The target is a MerR family transcriptional regulator from Lachnospiraceae, possibly just one domain of it.

Target sequence: MNRKNYLYSSGEFAKLTGVNKRTLHYYNEIGLFRPEIIGENGYHYYTCFQFTELELILTLRKIGLSIDEIKDYSSRPSDESFTEMMTKNKHPPA

Starting nanobody, numbered sequentially along the chain: DVQLQASGGGSVQAGGSLRLSCVASQNISDLDYMGWYRQVPGSQRERVALIADDDTYYAGSVEGRFTISRDNAKNSIYLQMNNLKPEDSAVYYCRAKDDGDYWGQGTQVTVSS

In silico complex, binder last:
């Protein structure tokens, strides 16, 4: 695995995840799913650690959760669920 | 290169309604998203409502009172604003986004108590 190539433009991330680039731009604007990294050139990049997050968001949308409900879920787990996630499942990038 | 013309602002009493319109100079079906933002002097513009394909987003302060819609045949989006409150008073701006970022002229909404 080559970790130094973990930065993806919105176009690259869209291609790898199978989502429309327009969806990524829209999710970024409304704060639902945003690129983690701002490069030295000022461009925004997604990381390899964001694939699972996007998959979860898309799944929650498919079962009918609203944007605000998904944002609230992410905020609420930052207390106890985030700690459990950090110790058991994965470490999201800071 | 997208030109946007917003209209429909005005003065109303609290509890009243207004409908804003925004007409684009080209086909809106190819845009990433469109929407309405508002600004009170001295503050940053805030997102009010966005529409992307069939998905809509509303700021919490307007959810349930405002409805965004689009009409591709007229290259237009609309903002139906019901149960208006004095804190809704602002200049409302239409925005369109693709690789470019396009803003319309503002339209003033004033809500009297």
């Amino acid at each position: 695995m080559n970790r130094k190539n973990y930065l993806y433009s919105s176009g690259e991330f869209a291609k790898l995840t199978g989502v429309n680039k327009r969806t990524l731009h829209y999710y970024n604007e409304i704060g639902l799913f945003r690129p983690e990294i701002i490069g030295e050139n000022g461009y925004h990049y997604y990381t390899c650690f964001q694939f699972t997050e996007l998959e979860l968001i898309l799944t929650l949308r498919k079962i009918g959760l609203s944007i605000d409900e998904i944002k609230d879920y992410s905020s609420r787990p930052s207390d106890e669920s985030f700690t459990e996630m950090m110790t058991k499942n994965k470490h999201p990038p800071a | 290169d997208v030109q946007l013309q917003a209209s429909g602002g005005g003065s109303v009493q609290a509890g009243g309604s207004l409908r804003l319109s925004c007409v684009a100079s080209q086909n809106i079906s190819d845009l990433d998203y469109m929407g309405w933002y508002r600004q009170v002097p001295g503050s940053q513009r805030e997102r009010v409502a966005l529409i992307a394909d069939d998905d809509t987003y509303y700021a919490g302060s307007v959810e349930g009172r405002f409805t965004i819609s689009r009409d591709n045949a007229k290259n237009s989006i609309y903002l139906q604003m019901n149960n208006l409150k004095p804190e809704d008073s602002a200049v409302y701006y239409c925005r369109a986004k693709d690789d470019g970022d396009y803003w319309g002229q503002g339209t003033q909404v004033t809500v009297s108590s």

All structures and binding outcomes here are computational predictions, not experimental measurements.

## Design 1: D32Q

The binder's Asp32, in CDR1, lies against the target's Arg22 and His25 and hydrogen-bonds to the histidine. With glutamine in its place, the design scores below the starting sequence. The model cannot place this variant reliably, but losing a negative charge beside an arginine is a plausible cost.

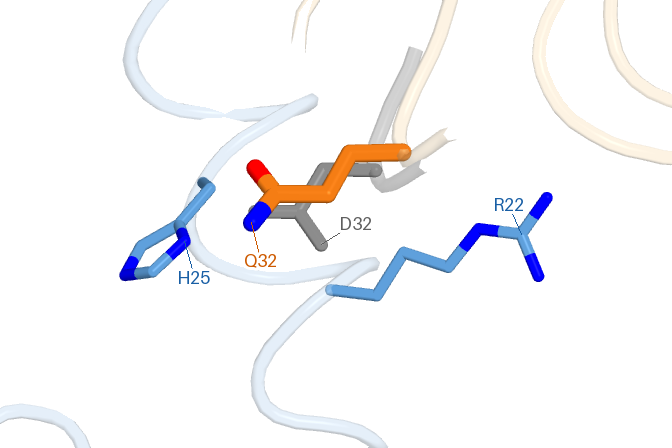
D32Q near Arg22 and His25, with the old side chain in gray, the new one in orange and target residues in blue. Each close-up shows one of several predicted models, with close polar atoms joined by dashes; some don't hold up in repeat predictions, and the text doesn't count them.

## Design 2: D53Y

Asp53 in the binder's CDR2 forms a salt bridge with the target's Arg22. Swapping it for tyrosine is computed to be unfavorable. No dependable pose emerges, though a neutral ring clearly cannot preserve the charge pair, which may explain the decline.

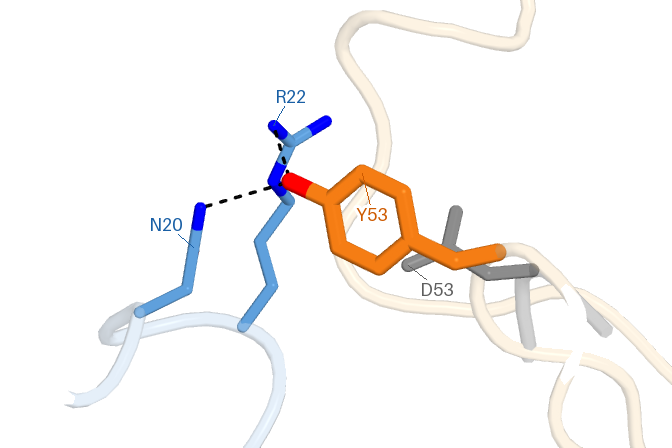
D53Y with the target's Asn20 and Arg22.

## Design 3: Y33N

The binder's Tyr33, in CDR1, rests on the target's His25, Tyr26 and Glu29 and hydrogen-bonds to the glutamate. The asparagine variant is less likely to bind, by the model. Its placement is uncertain, but so short a side chain probably cannot span the three helical residues that the ring covers.

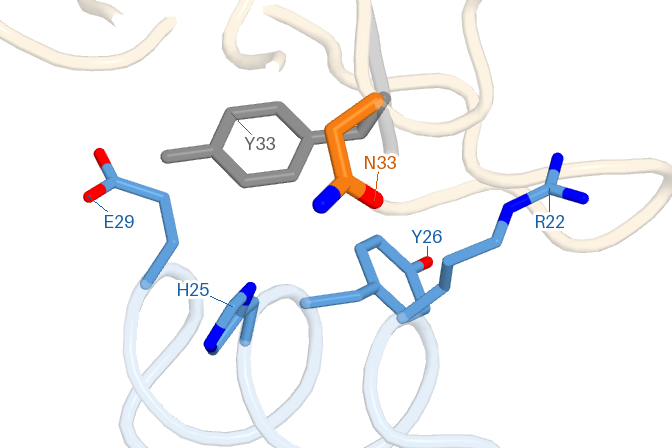
Y33N laid onto the earlier design's pose, with the target's Arg22, His25, Tyr26 and Glu29.

## Design 4: A52S

This swap adds a hydroxyl to Ala52, a CDR2 residue that sits against the target's Tyr26. The modelled interface improves, and the design becomes the parent sequence, on which further swaps are made. Ser52 touches the same tyrosine and shows no new hydrogen bond, so the contacts leave the gain unexplained.

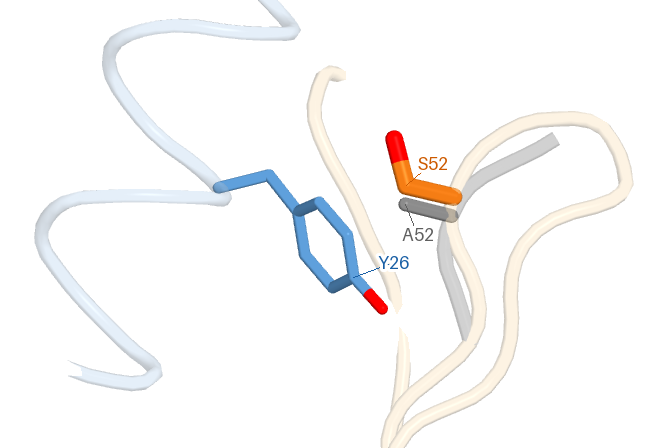
A52S beside the target's Tyr26.

## Design 5: S52R

The binder's new Ser52, in contact with the target's Tyr26, is replaced by arginine. The design scores far below the parent sequence and has no trustworthy pose. Arginine is probably too long for a spot that accommodates alanine and serine, and its charge may also be unwelcome near the target's Arg22.

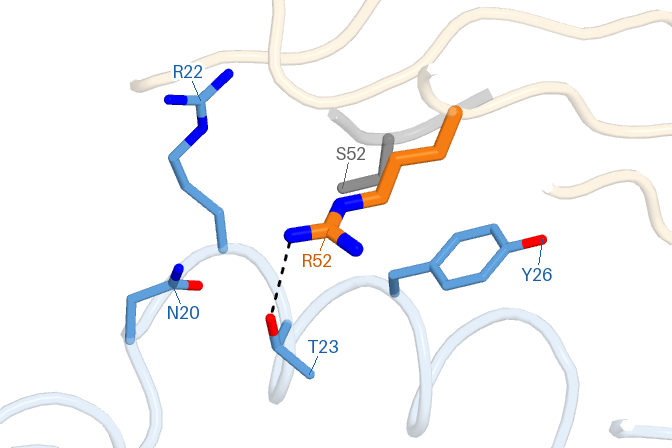
S52R among the target's Asn20, Arg22, Thr23 and Tyr26.

## Design 6: Y57V

Tyr57 in CDR2 leans on two hydrophobic target residues, Ile30 and Ile67. When it becomes valine, the modelled interface deteriorates sharply. The resulting pose is too uncertain to read. Valine is hydrophobic too, so the likely problem is reach: it is much shorter than the ring that meets both isoleucines.

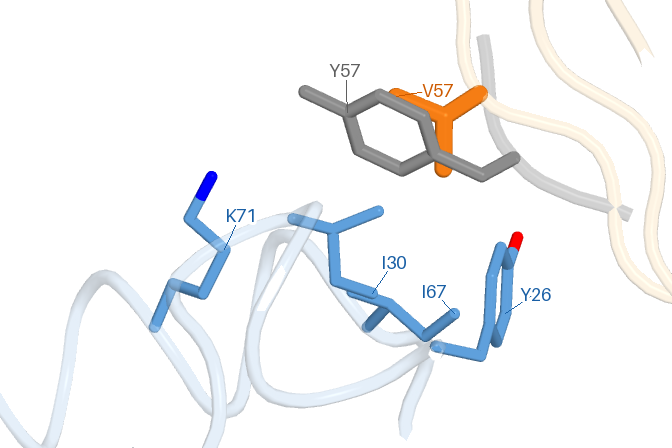
Y57V with the target's Tyr26, Ile30, Ile67 and Lys71.

## Design 7: D53Q

Glutamine now replaces the binder's Asp53, the salt-bridge partner of the target's Arg22. This design is much less likely to bind, by the model, which settles on no clear arrangement. Glutamine can form hydrogen bonds but, like tyrosine, is uncharged. Together the two swaps suggest that the negative charge matters here.

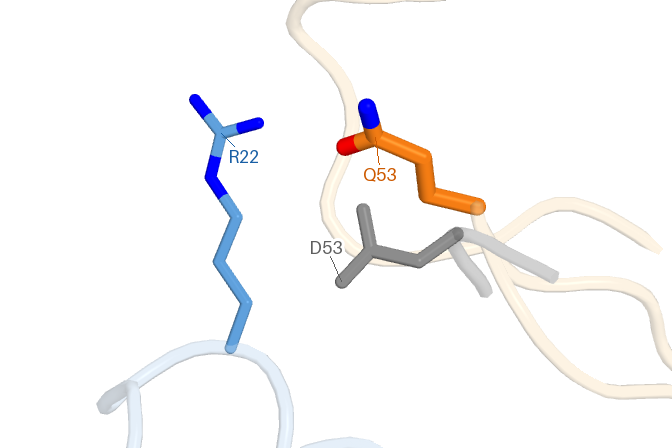
D53Q next to the target's Arg22.

## Design 8: D32Y

The binder's Asp32, which contacts the target's Arg22 and hydrogen-bonds to its His25, is changed to tyrosine. The swap is computed to be favorable and joins Ser52 in the parent sequence.

Tyr32 lies against both target residues without the hydrogen bond, while the binder's Leu50 loses contact with the target's Tyr26. Aromatic rings pair well with the flat faces of arginine and histidine. That packing may more than repay the lost charge, whereas glutamine gives up the charge without supplying a ring.

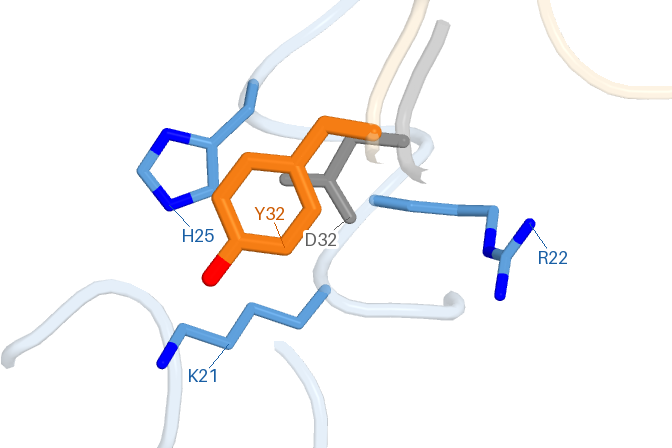
D32Y with the target's Lys21, Arg22 and His25.

## Design 9: D55I

Asp55 in CDR2 packs against the target's Tyr26, hydrogen-bonds to it and forms a salt bridge with the target's Arg61. Isoleucine here is computed to be strongly unfavorable. The model offers no reliable pose, but a hydrocarbon side chain can supply neither polar interaction, which probably accounts for the drop.

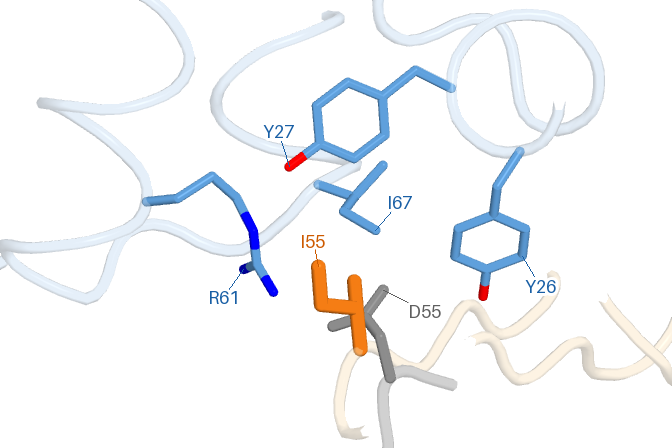
D55I with the target's Tyr26, Tyr27, Arg61 and Ile67.

## Design 10: L50V

In the parent sequence, Leu50 of CDR2 rests on the target's Glu29. Shortening it to valine gives a design that scores above the parent, so Val50 is carried forward.

Valine contacts the target's Tyr26 and Ile30 instead, more natural neighbors for a nonpolar group than a glutamate. The binder's Tyr57 also leaves Tyr26 and gains packing and a hydrogen bond with the target's Asp68. The smaller residue may let this region settle more closely, though the benefit could come from either set of contacts.

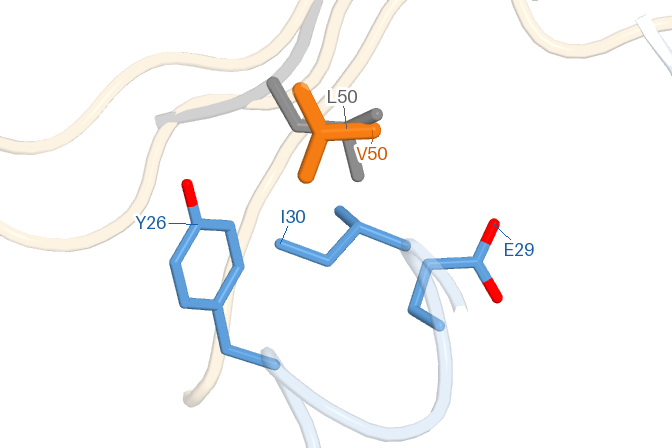
L50V with the target's Tyr26, Glu29 and Ile30.

## Design 11: T56S

Thr56 in CDR2 only grazes the target's Tyr26 and Ile67. With serine, the modelled interface is about as good as before, and the parent sequence keeps threonine. Ser56 brushes Tyr26 alone, suggesting that the missing methyl group contributes little.

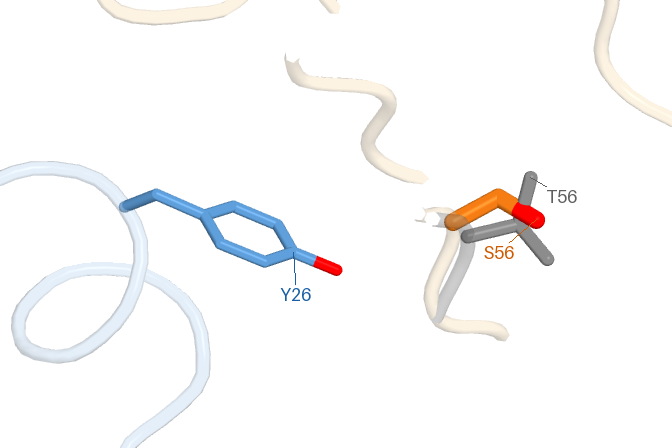
T56S near the target's Tyr26.

## Design 12: S52E

Glutamate takes the place of the binder's Ser52, against the target's Tyr26. The design is far less likely to bind, by the model, and its pose is unresolved. Since positive and negative side chains both fare badly here, size looks like a better explanation than the sign of the charge.

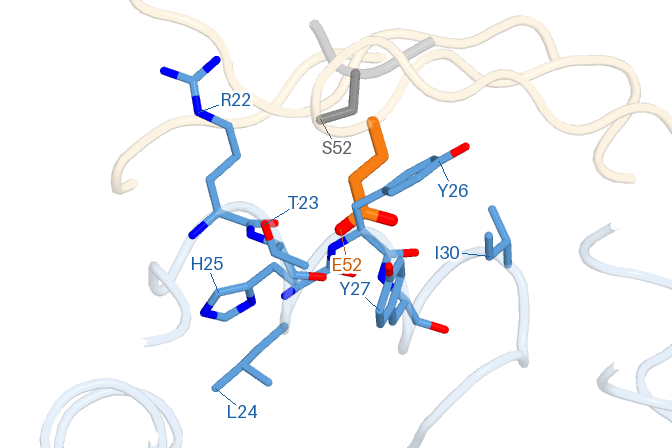
S52E laid onto the earlier design's pose, with the target's Arg22 through Tyr27 and Ile30.

## Design 13: S52I

The same serine, packed on the target's Tyr26, is swapped for isoleucine. The modelled interface deteriorates greatly, again without a credible pose. Isoleucine is uncharged, which strengthens the inference that position 52 simply has little room: all three larger replacements do poorly, whatever their chemistry.

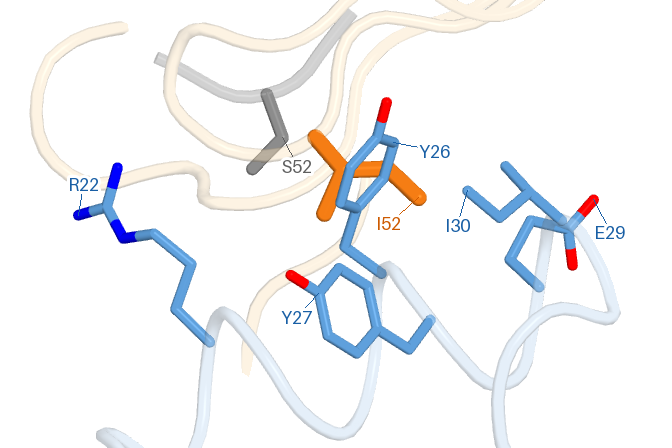
S52I laid onto the earlier design's pose, with the target's Arg22, Tyr26, Tyr27, Glu29 and Ile30.

## Design 14: Y33N

Asparagine is tried at binder position 33 again, now alongside Tyr32, Val50 and Ser52. The tyrosine it replaces still covers the target's His25, Tyr26 and Glu29 and hydrogen-bonds to Glu29. The result scores well below the parent sequence.

Asn33 touches the target's Arg22 and Tyr26 and hydrogen-bonds to the Arg22 backbone, but no longer meets His25 or Glu29. The binder's framework Arg47 also loses its salt bridge to Glu29. One new hydrogen bond apparently cannot offset these losses.

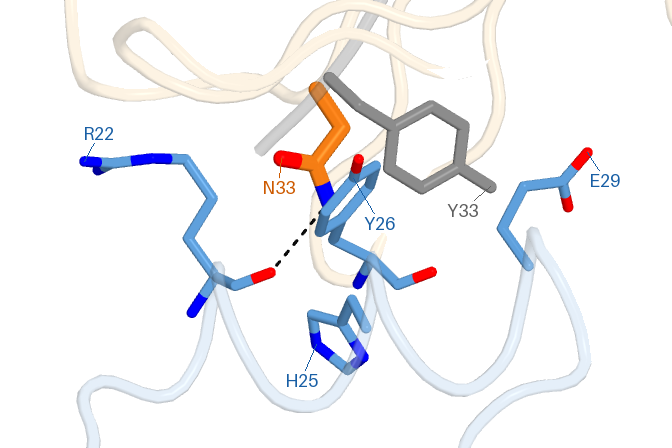
Y33N with the target's Arg22, His25, Tyr26 and Glu29.

## Design 15: L31F

Leu31 in CDR1 hydrogen-bonds to the target's Arg22 through its backbone. The phenylalanine variant scores about level with the parent sequence and is not adopted. The bond persists, as expected when it does not involve the binder's side chain. Two packing contacts disappear with little apparent cost: binder Asp53 on target Arg22, and binder Tyr57 on target Asp68.

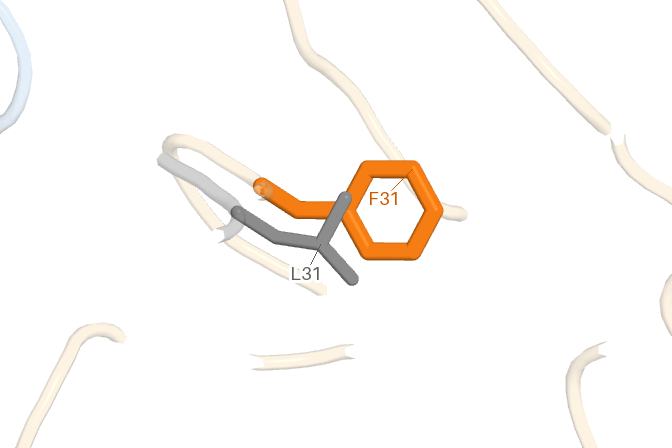
L31F, with no target residue close enough to be drawn.

## Design 16: Y33L

Leucine replaces the binder's Tyr33, removing the ring that lies on the target's His25, Tyr26 and Glu29 and the hydroxyl that bonds to Glu29. The swap is computed to be unfavorable.

Leu33 touches only Glu29. The binder's Arg47 gains a hydrogen bond to the backbone of the target's Ile30 but again loses its Glu29 salt bridge. Neither a polar nor a hydrophobic substitute matches tyrosine, suggesting that this site uses both its broad ring and its hydroxyl.

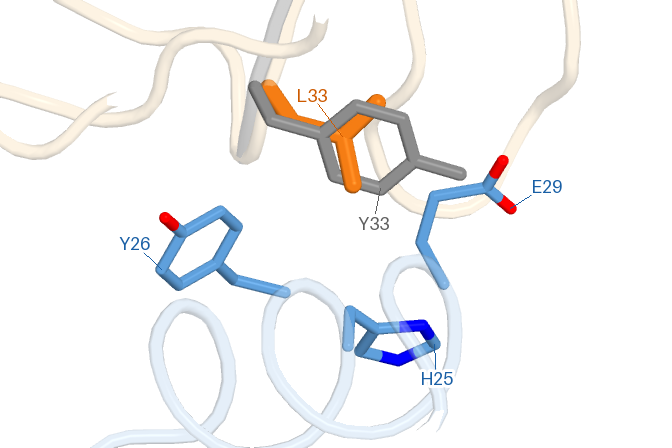
Y33L with the target's His25, Tyr26 and Glu29.

## Design 17: Y32Q

In the current parent sequence, Tyr32 stretches across the target's Lys21, Arg22 and His25. Changing it to glutamine makes the design less likely to bind, by the model.

Gln32 keeps Arg22 and His25 but misses Lys21. The binder's Asp99 loses its salt bridge to that lysine, and its Tyr57 stops packing on the target's Asp68. Glutamine now trails both aspartate and tyrosine, perhaps because it offers this basic patch neither charge nor aromatic surface.

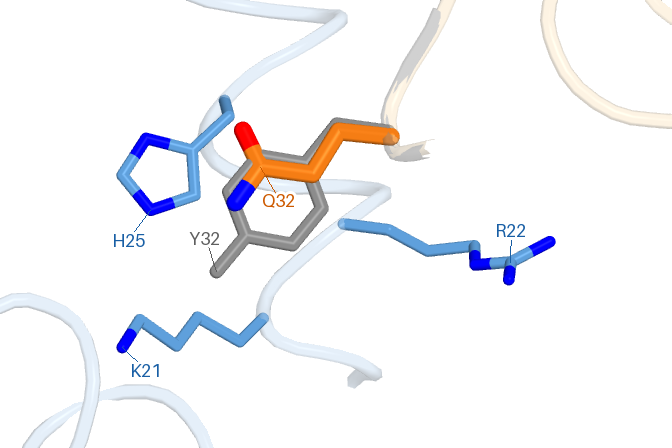
Y32Q with the target's Lys21, Arg22 and His25.

## Design 18: D55V

Valine is substituted for the binder's Asp55, which hydrogen-bonds to the target's Tyr26 and pairs with its Arg61. The modelled interface deteriorates markedly.

Val55 still packs on Tyr26 and makes a backbone hydrogen bond to it, but the salt bridge is gone, as is the packing of binder Tyr57 on target Asp68. As with isoleucine, the missing carboxylate is the likeliest cause.

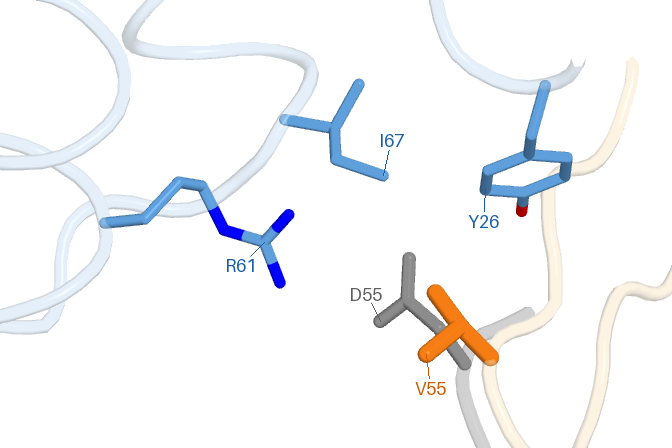
D55V with the target's Tyr26, Arg61 and Ile67.

## What the target asks of a binder

The best design overall is design 10, which combines A52S, D32Y and L50V. It scores far above the starting nanobody, and its interface is predicted with confidence.

Final sequence: DVQLQASGGGSVQAGGSLRLSCVASQNISDLYYMGWYRQVPGSQRERVAVISDDDTYYAGSVEGRFTISRDNAKNSIYLQMNNLKPEDSAVYYCRAKDDGDYWGQGTQVTVSS

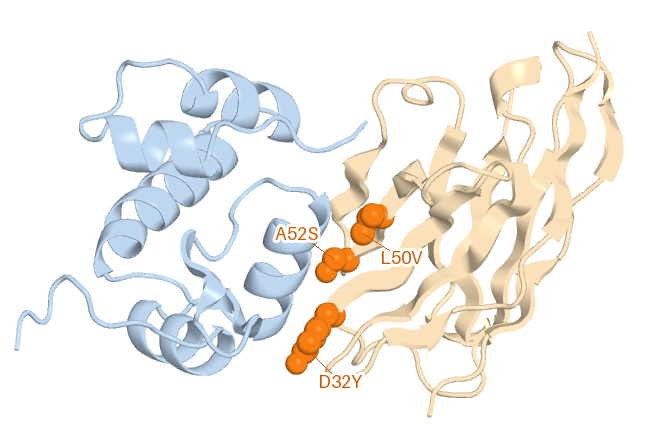
The final complex, with the target in pale blue, the binder in pale orange and side chains that differ from the start as orange spheres.

The predictions favor binder tyrosines laid across the target's helices. Tyr32 covers Lys21, Arg22 and His25, while Tyr33 covers His25, Tyr26 and Glu29 and hydrogen-bonds to the glutamate. Tyr57 rests on Ile30 and Ile67 and hydrogen-bonds to Asp68 and Lys71. Against the target's Tyr26, compact side chains do best: serine at binder position 52 and valine at 50.

They also favor acids opposite the target's arginines, with Asp53 facing Arg22 and Asp55 facing Arg61. The binder's Asp99 pairs with the target's Lys21, and its Tyr37, Arg47 and Arg95 converge on the target's Glu29, although none of those four is tested by a swap. Binder positions 31 and 56 each tolerate the one change tried.

By the model, the things to avoid are bulk at position 52, neutral replacements for Asp53 or Asp55, glutamine at 32, and smaller, nonaromatic side chains at 33 or 57.